# Design review: a nanobody against a predicted esterase from Eubacteriales

Target, a predicted esterase from Eubacteriales (possibly one domain of it): MIMEHEYRLEVRGYELDSFGHVNNAVYLNYLEAARWDLCSKLNLTDYNESNELFIVVIETNIKYIRELKLFDKVLIKTELTYEDDYLIFKHNIYNEVTKRKASVAKSKMVLVSKQRIIYEIPQFIKDKLDICAYG
Starting nanobody: QVQLVESGGGLVQAGGSLRLSCAASGFTDSKYYTWWYRQAPGKEREWVAAISSDGGVTWYADSVKGRFTISRDNAKNTVYLQMNSLKPEDTAVYYCNVKKPLSPTTAESYWGQGTQVTVSA

Modelled complex:
Amino acid sequence: MIMEHEYRLEVRGYELDSFGHVNNAVYLNYLEAARWDLCSKLNLTDYNESNELFIVVIETNIKYIRELKLFDKVLIKTELTYEDDYLIFKHNIYNEVTKRKASVAKSKMVLVSKQRIIYEIPQFIKDKLDICAYG
Amino acid sequence: QVQLVESGGGLVQAGGSLRLSCAASGFTDSKYYTWWYRQAPGKEREWVAAISSDGGVTWYADSVKGRFTISRDNAKNTVYLQMNSLKPEDTAVYYCNVKKPLSPTTAESYWGQGTQVTVSA
């Protein structure tokens, strides 16, 4: 049993560069949308709101493998793990029709307060991730 | 040292209910997770439900969601699987599995002997 989240979207015209391909920076917006959906489904978004915490990016590594074009059906598969206080998001972006990988990314993130103090990952999140990883 | 004993299996008609128990002994005071798995004849063992050590997190396979409920009583070191609205396809040997994380990628794993559940049409 492995937690693999799926997020789907369709490429829109304002996301394109002058060559008709999704702009490189827009890929990061796709990753963010997928992370928001996953964190909401885990109840981490509600937890953060209630505790005045924020999830912030420490590092993102992204590889651009194949272009995405207008109206392409995009599937983003995300695997979430943790190490110490770090949340580790591994993303694979696919063209859902062709089944070909468009991008691979990894984001390392932490929970912080308004004062930028790093907070530990709440136990209920660790339990959800552990159940999926070891199941 | 760690021992898991399943009980509560039996024969029941479709639409009926059973409650399985997994009694644990030999555990230290540490974080662990408990699963119920099942294995029908000629099939691979499949995951059914899971629960955290404090009972605060539960997870269910799609095939049993809404029908089965996992719970625990830590005073008795026992995990329960309440199975309602049973179907013939629920027929299997049900196994209790406990995993204690050792590292981000490894865990100690302990299994019970299993309890037979048979659901007749």
């Amino acid at each position: 049993m492995i937690m693999e989240h799926e997020y789907r979207l369709e490429v829109r015209g304002y996301e394109l560069d002058s060559f008709g391909h999704v702009n490189n920076a827009v890929y990061l917006n796709y990753l963010e949308a997928a992370r928001w959906d996953l964190c909401s489904k885990l109840n981490l978004t509600d937890y953060n709101e209630s505790n005045e915490l924020f999830i912030v990016v420490i590092e993102t590594n992204i590889k651009y493998i194949r272009e995405l074009k207008l109206f392409d059906k995009v599937l983003i598969k995300t695997e979430l793990t943790y190490e110490d206080d770090y949340l580790i998001f591994k993303h694979n972006i696919y063209n859902e029709v062709t089944k070909r990988k468009a991008s691979v990314a990894k984001s390392k993130m932490v929970l912080v307060s308004k004062q930028r103090i790093i907070y530990e990952i709440p136990q209920f999140i660790k339990d959800k991730l552990d159940i999926c990883a070891y199941g | 040292q760690v021992q898991l004993v399943e009980s509560g299996g039996g024969l029941v008609q479709a639409g009926g209910s059973l409650r399985l128990s997994c009694a644990a002994s030999g555990f230290t005071d540490s974080k662990y997770y408990t699963w119920w798995y099942r294995q029908a004849p000629g099939k691979e063992r499949e995951w059914v439900a899971a629960i955290s050590s404090d009972g605060g997190v539960t997870w269910y396979a799609d095939s049993v969601k809404g029908r089965f409920t996992i719970s625990r009583d830590n005073a008795k070191n026992t995990v329960y699987l309440q199975m309602n609205s049973l179907k013939p396809e629920d027929t299997a040997v049900y196994y209790c599995n406990v995993k204690k994380p050792l590292s981000p990628t490894t865990a100690e794993s302990y299994w019970g002997q299993g309890t037979q559940v048979t659901v007749s049409a």

Every structure and every binding outcome below was computed; nothing was measured in a laboratory. Residues are numbered sequentially along each chain as shown.

1. The mutant carrying Trp35Phe (CDR1) and Asp54Ser (CDR2) was scored against the running best, here the starting design, and its predicted binding was judged better. Both mutations were carried forward. Trp35 had touched the target's Ile131, Tyr134 and Gly135; Phe35 kept all three and added Ile2. Asp54 had sat close to the target's Asp127, a like charge, while Ser54 made no steady contact. Nearby, the binder's Trp47 exchanged Met1 for Ile2, Trp59 gained Leu42, and Pro104 lost a backbone hydrogen bond to Tyr134. Relief of the charge repulsion may have helped, but the two mutations were not separated.

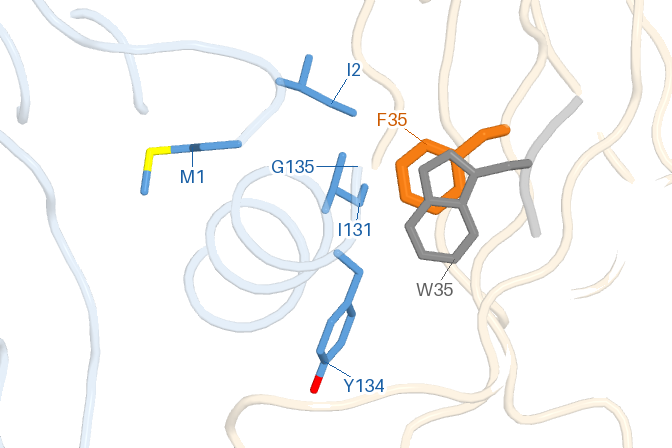
Trp35Phe in close-up, with the old side chain gray, the new one orange and the target's Met1, Ile2, Ile131, Tyr134 and Gly135 blue. Each close-up shows one of several predicted models, with close polar atoms joined by dashes; a bond that most other predictions lack is treated as absent in the text.

2. The binder with Tyr33Phe (CDR1) and Lys99Arg (CDR3) was predicted to underperform the running best by a wide margin, so neither mutation was kept. Tyr33 had hydrogen-bonded to the target's Asp127 and Asp130 while resting against both, and against Ile131 and Tyr134. The Lys99 side chain had hydrogen-bonded to the backbone of Tyr134 and lain against that residue. The modelling gave no trustworthy placement for the mutant. Phe lacks the hydroxyl group of Tyr, so lost hydrogen bonds to the two aspartates are a plausible cause, though the Lys99 change may have contributed.

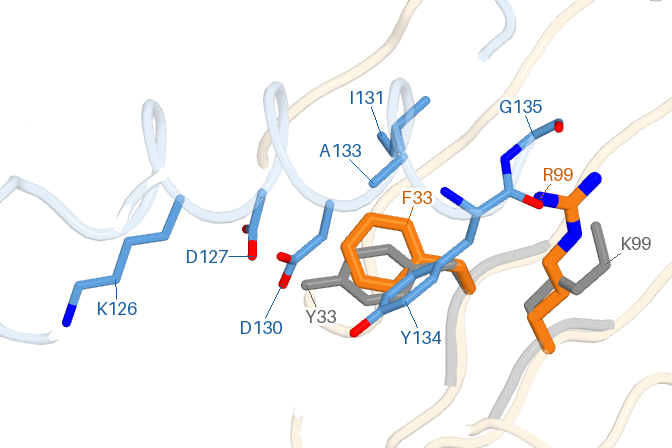
Tyr33Phe and Lys99Arg laid onto the earlier design's pose, with the target's Lys126, Asp127, Asp130, Ile131, Ala133, Tyr134 and Gly135.

3. Ala50Ile (CDR2) and Ala107Met (CDR3) likely made the binder, relative to the running best, a far looser one, and the running best stood. Ala50 had rested on the target's Ile131, and Ala107 on its Tyr134. With the replacements, the complex could not be modelled with confidence. Both new side chains are much larger than Ala, so crowding is a reasonable inference, but the pair does not show which position suffered.

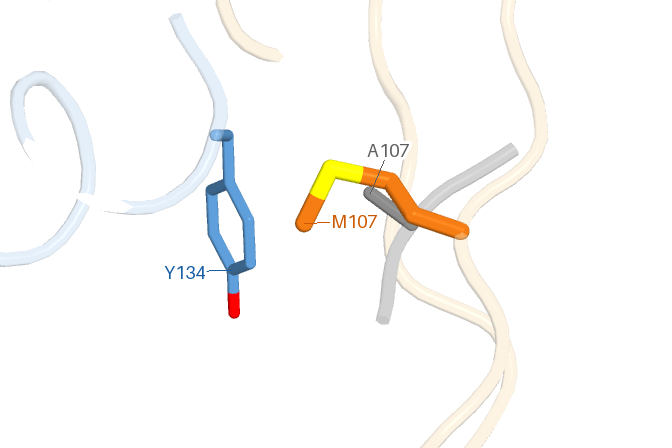
Ala107Met laid onto the earlier design's pose, beside the target's Tyr134.

4. The mutant with Ile51Ser (CDR2) and Pro101Met (CDR3), modelled in complex with the target, was seemingly a far weaker binder, and both mutations were dropped. Ile51 had made only a marginal contact with the target's Ile131, whereas Pro101 had lain squarely against Tyr134. No reliable pose emerged for the mutant. Ser is smaller and more polar than Ile, which may have hurt, but the contacts cannot divide the blame between the two positions.

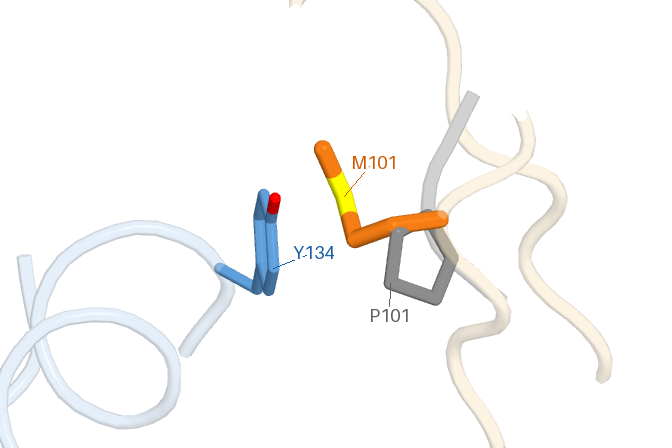
Pro101Met laid onto the earlier design's pose, beside the target's Tyr134.

5. The mutant with Val57Leu (CDR2) and Pro104Met (CDR3) was scored against the running best, and its predicted binding was judged far worse. The running best was unchanged. Val57 had been in contact with the target's Phe124, Asp127 and Lys128; Pro104 had only grazed Tyr134. The model could not settle on a position for the mutant. Leu is only slightly larger than Val and equally hydrophobic, so the old contacts alone do not explain so large a drop.

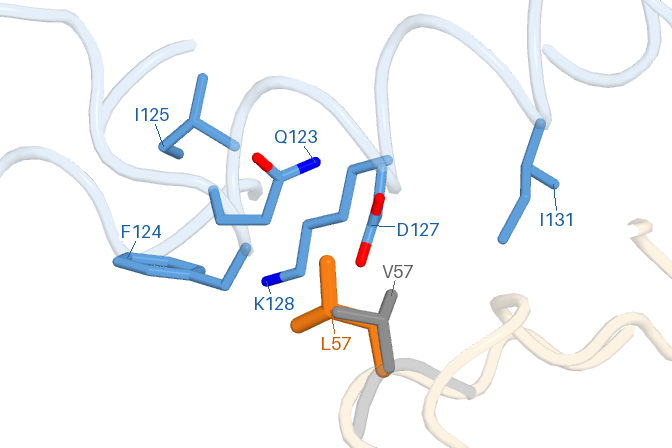
Val57Leu laid onto the earlier design's pose, with the target's Gln123, Phe124, Ile125, Asp127, Lys128 and Ile131.

6. The binder with Pro104Ile (CDR3) alone was predicted to underperform the running best by a wide margin, and the mutation was not kept. Pro104 had made only a slight contact with the target's Tyr134, and the modelled complex again lacked a dependable pose. As a single mutation, this tied the loss to position 104. So slight a contact does not explain it; whatever Pro104 contributed was not visible as a direct touch on the target.

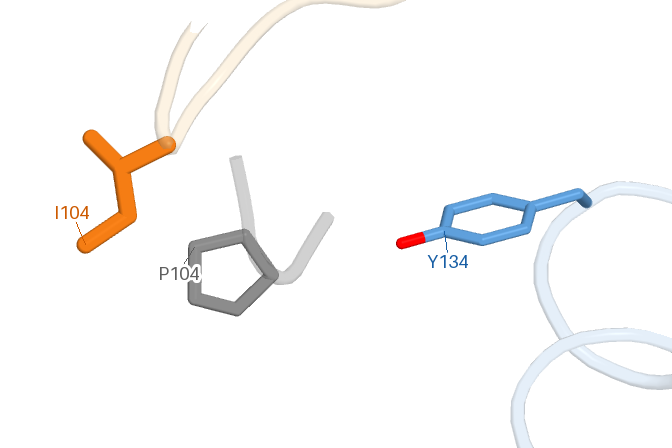
Pro104Ile laid onto the earlier design's pose, beside the target's Tyr134.

7. Gly56Asp (CDR2) likely made the binder, relative to the running best, a tighter one, and it was carried forward. Neither Gly56 nor Asp56 made any steady contact with the target, and no other contact was seen to change. The gain belonged to this one mutation, but the contacts do not explain it.

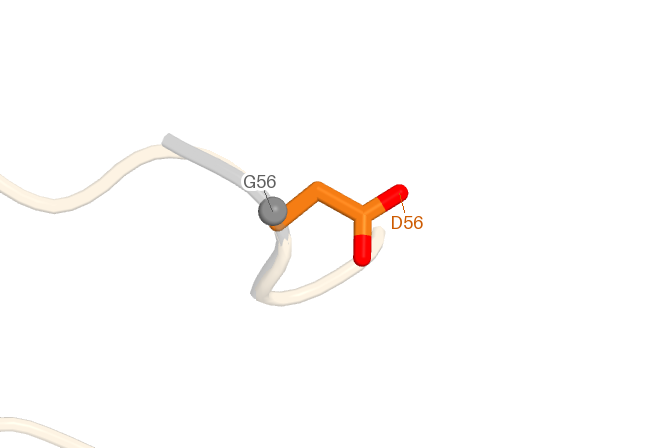
Gly56Asp in close-up, with no target residue near enough to be drawn.

8. The mutant with Ala50Gly (CDR2), modelled in complex with the target, was seemingly a far weaker binder, so Ala50 stayed. Ala50 had rested on the target's Ile131, and the mutant gave no pose that could be trusted. Gly has no side chain with which to make that hydrophobic contact, which may be the reason. This was a single mutation, so the predicted loss came from position 50 itself.

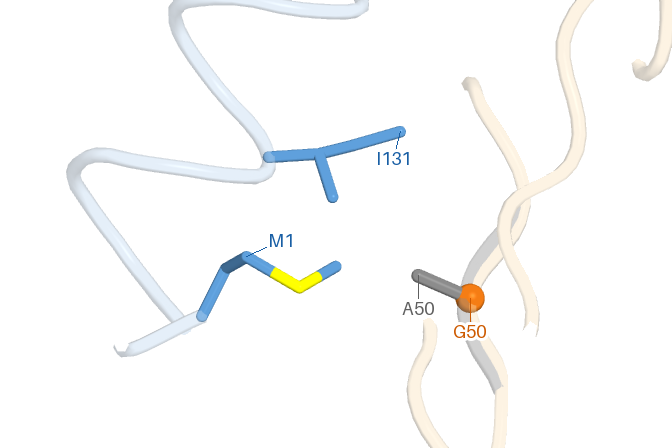
Ala50Gly laid onto the earlier design's pose, with the target's Met1 and Ile131.

9. The mutant with Ser52Arg (CDR2) and Pro101His (CDR3) was scored against the running best, and its predicted binding was judged far worse. Neither mutation was kept. Ser52 had lain against the target's Asp127, and Pro101 against Tyr134. Arg carries a charge opposite to that of Asp127, yet any attraction did not rescue the pair, for which no firm pose was found. The contacts do not reveal which mutation did the harm.

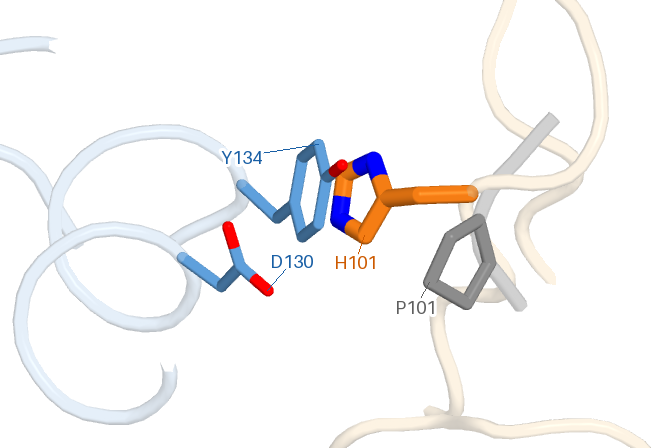
Pro101His laid onto the earlier design's pose, with the target's Asp130 and Tyr134.

10. The binder with Phe35Glu (CDR1) and Ser103Asp (CDR3) was predicted to underperform the running best by a wide margin, and the running best stood. Phe35 had rested on the target's Ile131, Tyr134 and Gly135, and the backbone of Ser103 had hydrogen-bonded to Tyr134. The mutant's placement was too uncertain to read. Glu puts a negative charge where an aromatic ring had met mostly uncharged neighbors, a likely problem, though Ser103Asp may have added to it.

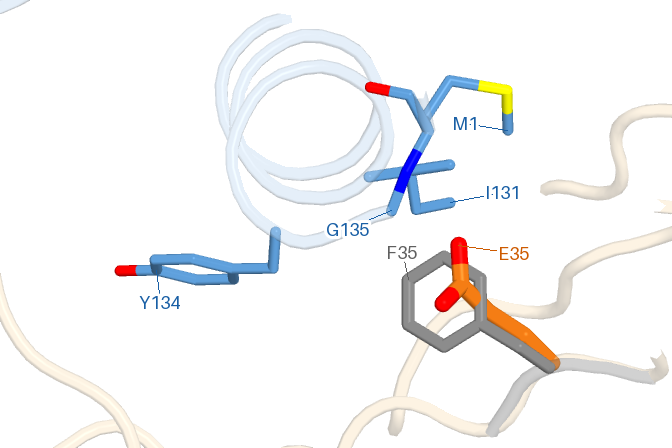
Phe35Glu laid onto the earlier design's pose, with the target's Met1, Ile131, Tyr134 and Gly135.

11. Trp59Met (CDR2) and Ser103Asn (CDR3) likely made the binder, relative to the running best, a tighter one, and both were carried forward. Trp59 had touched the target's Lys128, Ile131 and Cys132; Met59 kept the first two and lost Cys132. Ser103 had given a backbone hydrogen bond to Tyr134, while Asn103 made only a faint contact there. The contacts shrank, if anything, so they do not account for the gain, and neither mutation can claim it alone.

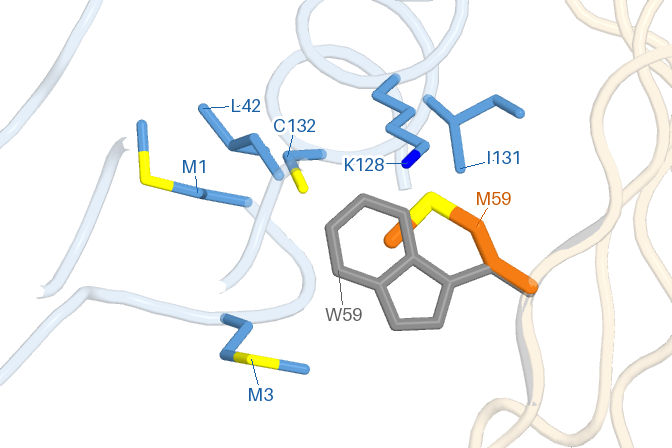
Trp59Met in close-up, with the target's Met1, Met3, Leu42, Lys128, Ile131 and Cys132.

12. The mutant with Phe35Arg (CDR1), modelled in complex with the target, was seemingly a far weaker binder, and Phe35 was retained. Phe35 had been in contact with the target's Ile2, Ile131, Tyr134 and Gly135. With Arg there, the model found no convincing pose. A long, positively charged side chain probably suits these largely hydrophobic neighbors poorly, and here no second mutation clouded the result.

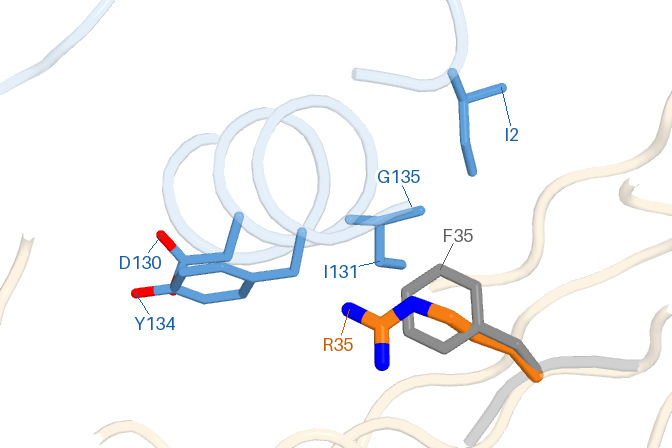
Phe35Arg laid onto the earlier design's pose, with the target's Ile2, Asp130, Ile131, Tyr134 and Gly135.

13. The mutant with Phe35Trp (CDR1) and Met59Trp (CDR2) was scored against the running best, and its predicted binding was judged far worse. The running best was unchanged. Phe35 had touched the target's Ile2, Ile131, Tyr134 and Gly135, and Met59 its Lys128 and Ile131. Both mutations restored the starting residues, yet the pose was no longer dependable. Since the starting design held Trp at both positions with a readable interface, bulk alone is not a full explanation.

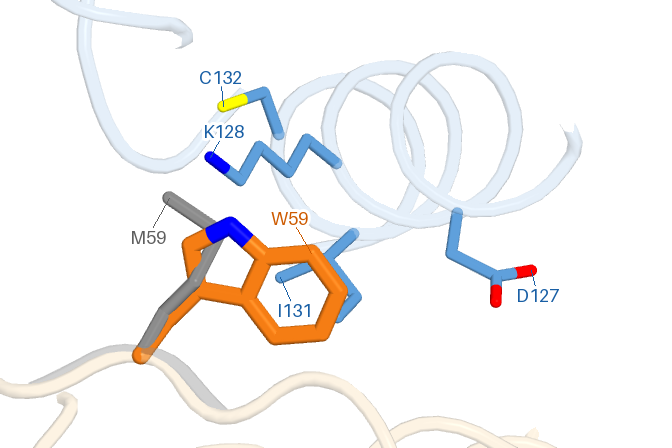
Met59Trp laid onto the earlier design's pose, with the target's Asp127, Lys128, Ile131 and Cys132.

14. The binder with Lys99Glu (CDR3) was predicted to underperform the running best by a wide margin, so Lys99 stayed. Its side chain had hydrogen-bonded to the backbone of the target's Tyr134 and rested on that residue. The mutant could not be placed with confidence. Glu reverses the charge, and losing the Lys interaction is a plausible reason for the drop, which this single mutation pinned to position 99.

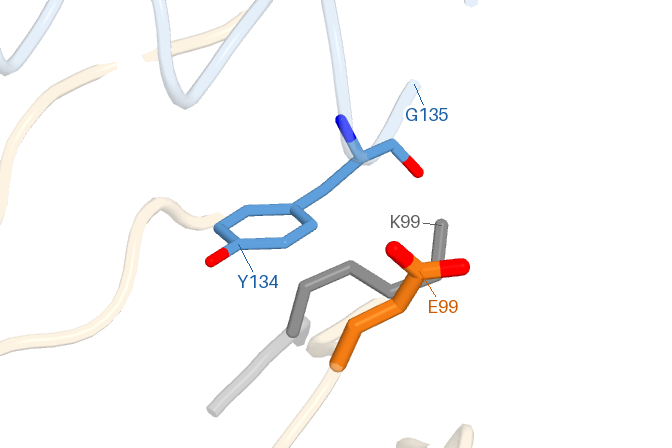
Lys99Glu laid onto the earlier design's pose, with the target's Tyr134 and Gly135.

15. Ala50Val (CDR2) and Pro104Leu (CDR3) likely made the binder, relative to the running best, a looser one, and neither was kept. This time the pose could be read. Val50 still touched the target's Ile131, Leu104 moved from a faint contact with Tyr134 to one with Glu83, and Asn103 gained a backbone hydrogen bond to Tyr134. Against that, Phe35 lost Tyr134, while Val57 and Met59 both lost Lys128. Those losses may have outweighed the gains, but the two mutations were not separated.

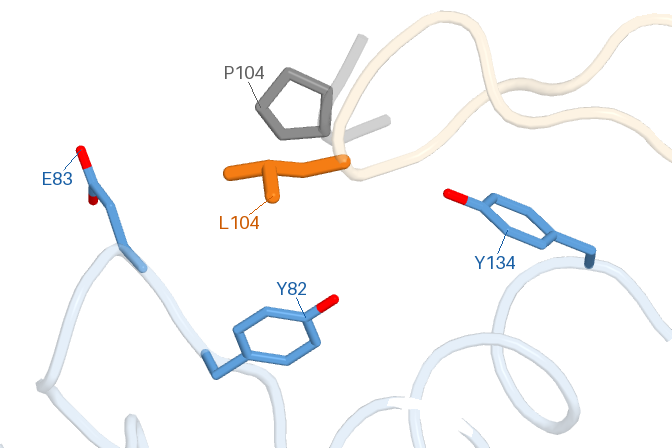
Pro104Leu in close-up, with the target's Tyr82, Glu83 and Tyr134.

The overall best was therefore the mutant from trial 11, carrying Trp35Phe, Asp54Ser, Gly56Asp, Trp59Met and Ser103Asn. It was predicted to bind far better than the starting design.

Final nanobody: QVQLVESGGGLVQAGGSLRLSCAASGFTDSKYYTFWYRQAPGKEREWVAAISSSGDVTMYADSVKGRFTISRDNAKNTVYLQMNSLKPEDTAVYYCNVKKPLNPTTAESYWGQGTQVTVSA

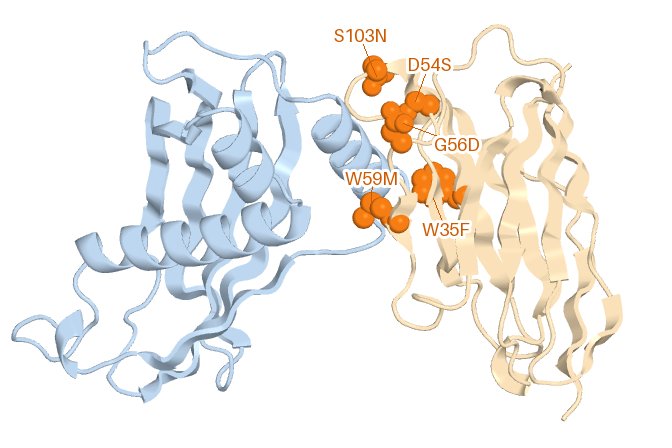
The whole final complex, with the target pale blue, the binder pale orange and the side chains that differ from the start shown as orange spheres.

What this target wants, as far as the predictions go, is a binder that covers the stretch from Phe124 to Gly135 along with Ile2. They favor an uncharged aromatic at position 35, with Phe preferred in the later background; Arg failed there alone, and Glu failed alongside another mutation. They favor a small Ala at 50: Gly failed alone, and larger residues fared badly in pairs. Lys99 should keep its side-chain hydrogen bond to the backbone of Tyr134, since Glu failed alone, and Arg failed alongside Tyr33Phe. Tyr33, with its hydrogen bonds to Asp127 and Asp130, looks worth keeping, though it was never tested by itself.

Pro104 is best left alone despite its faint contact. Pro101, Val57 and Ala107 also look safest unchanged, but the evidence there comes only from paired mutations. Asp56 was favored for reasons the contacts do not show. Met59 and Asn103 were favored only together, and Ser54 only alongside Phe35. Above all, the predictions advise against placing charge at position 35, and they give some reason to avoid a negative charge at position 54, beside Asp127.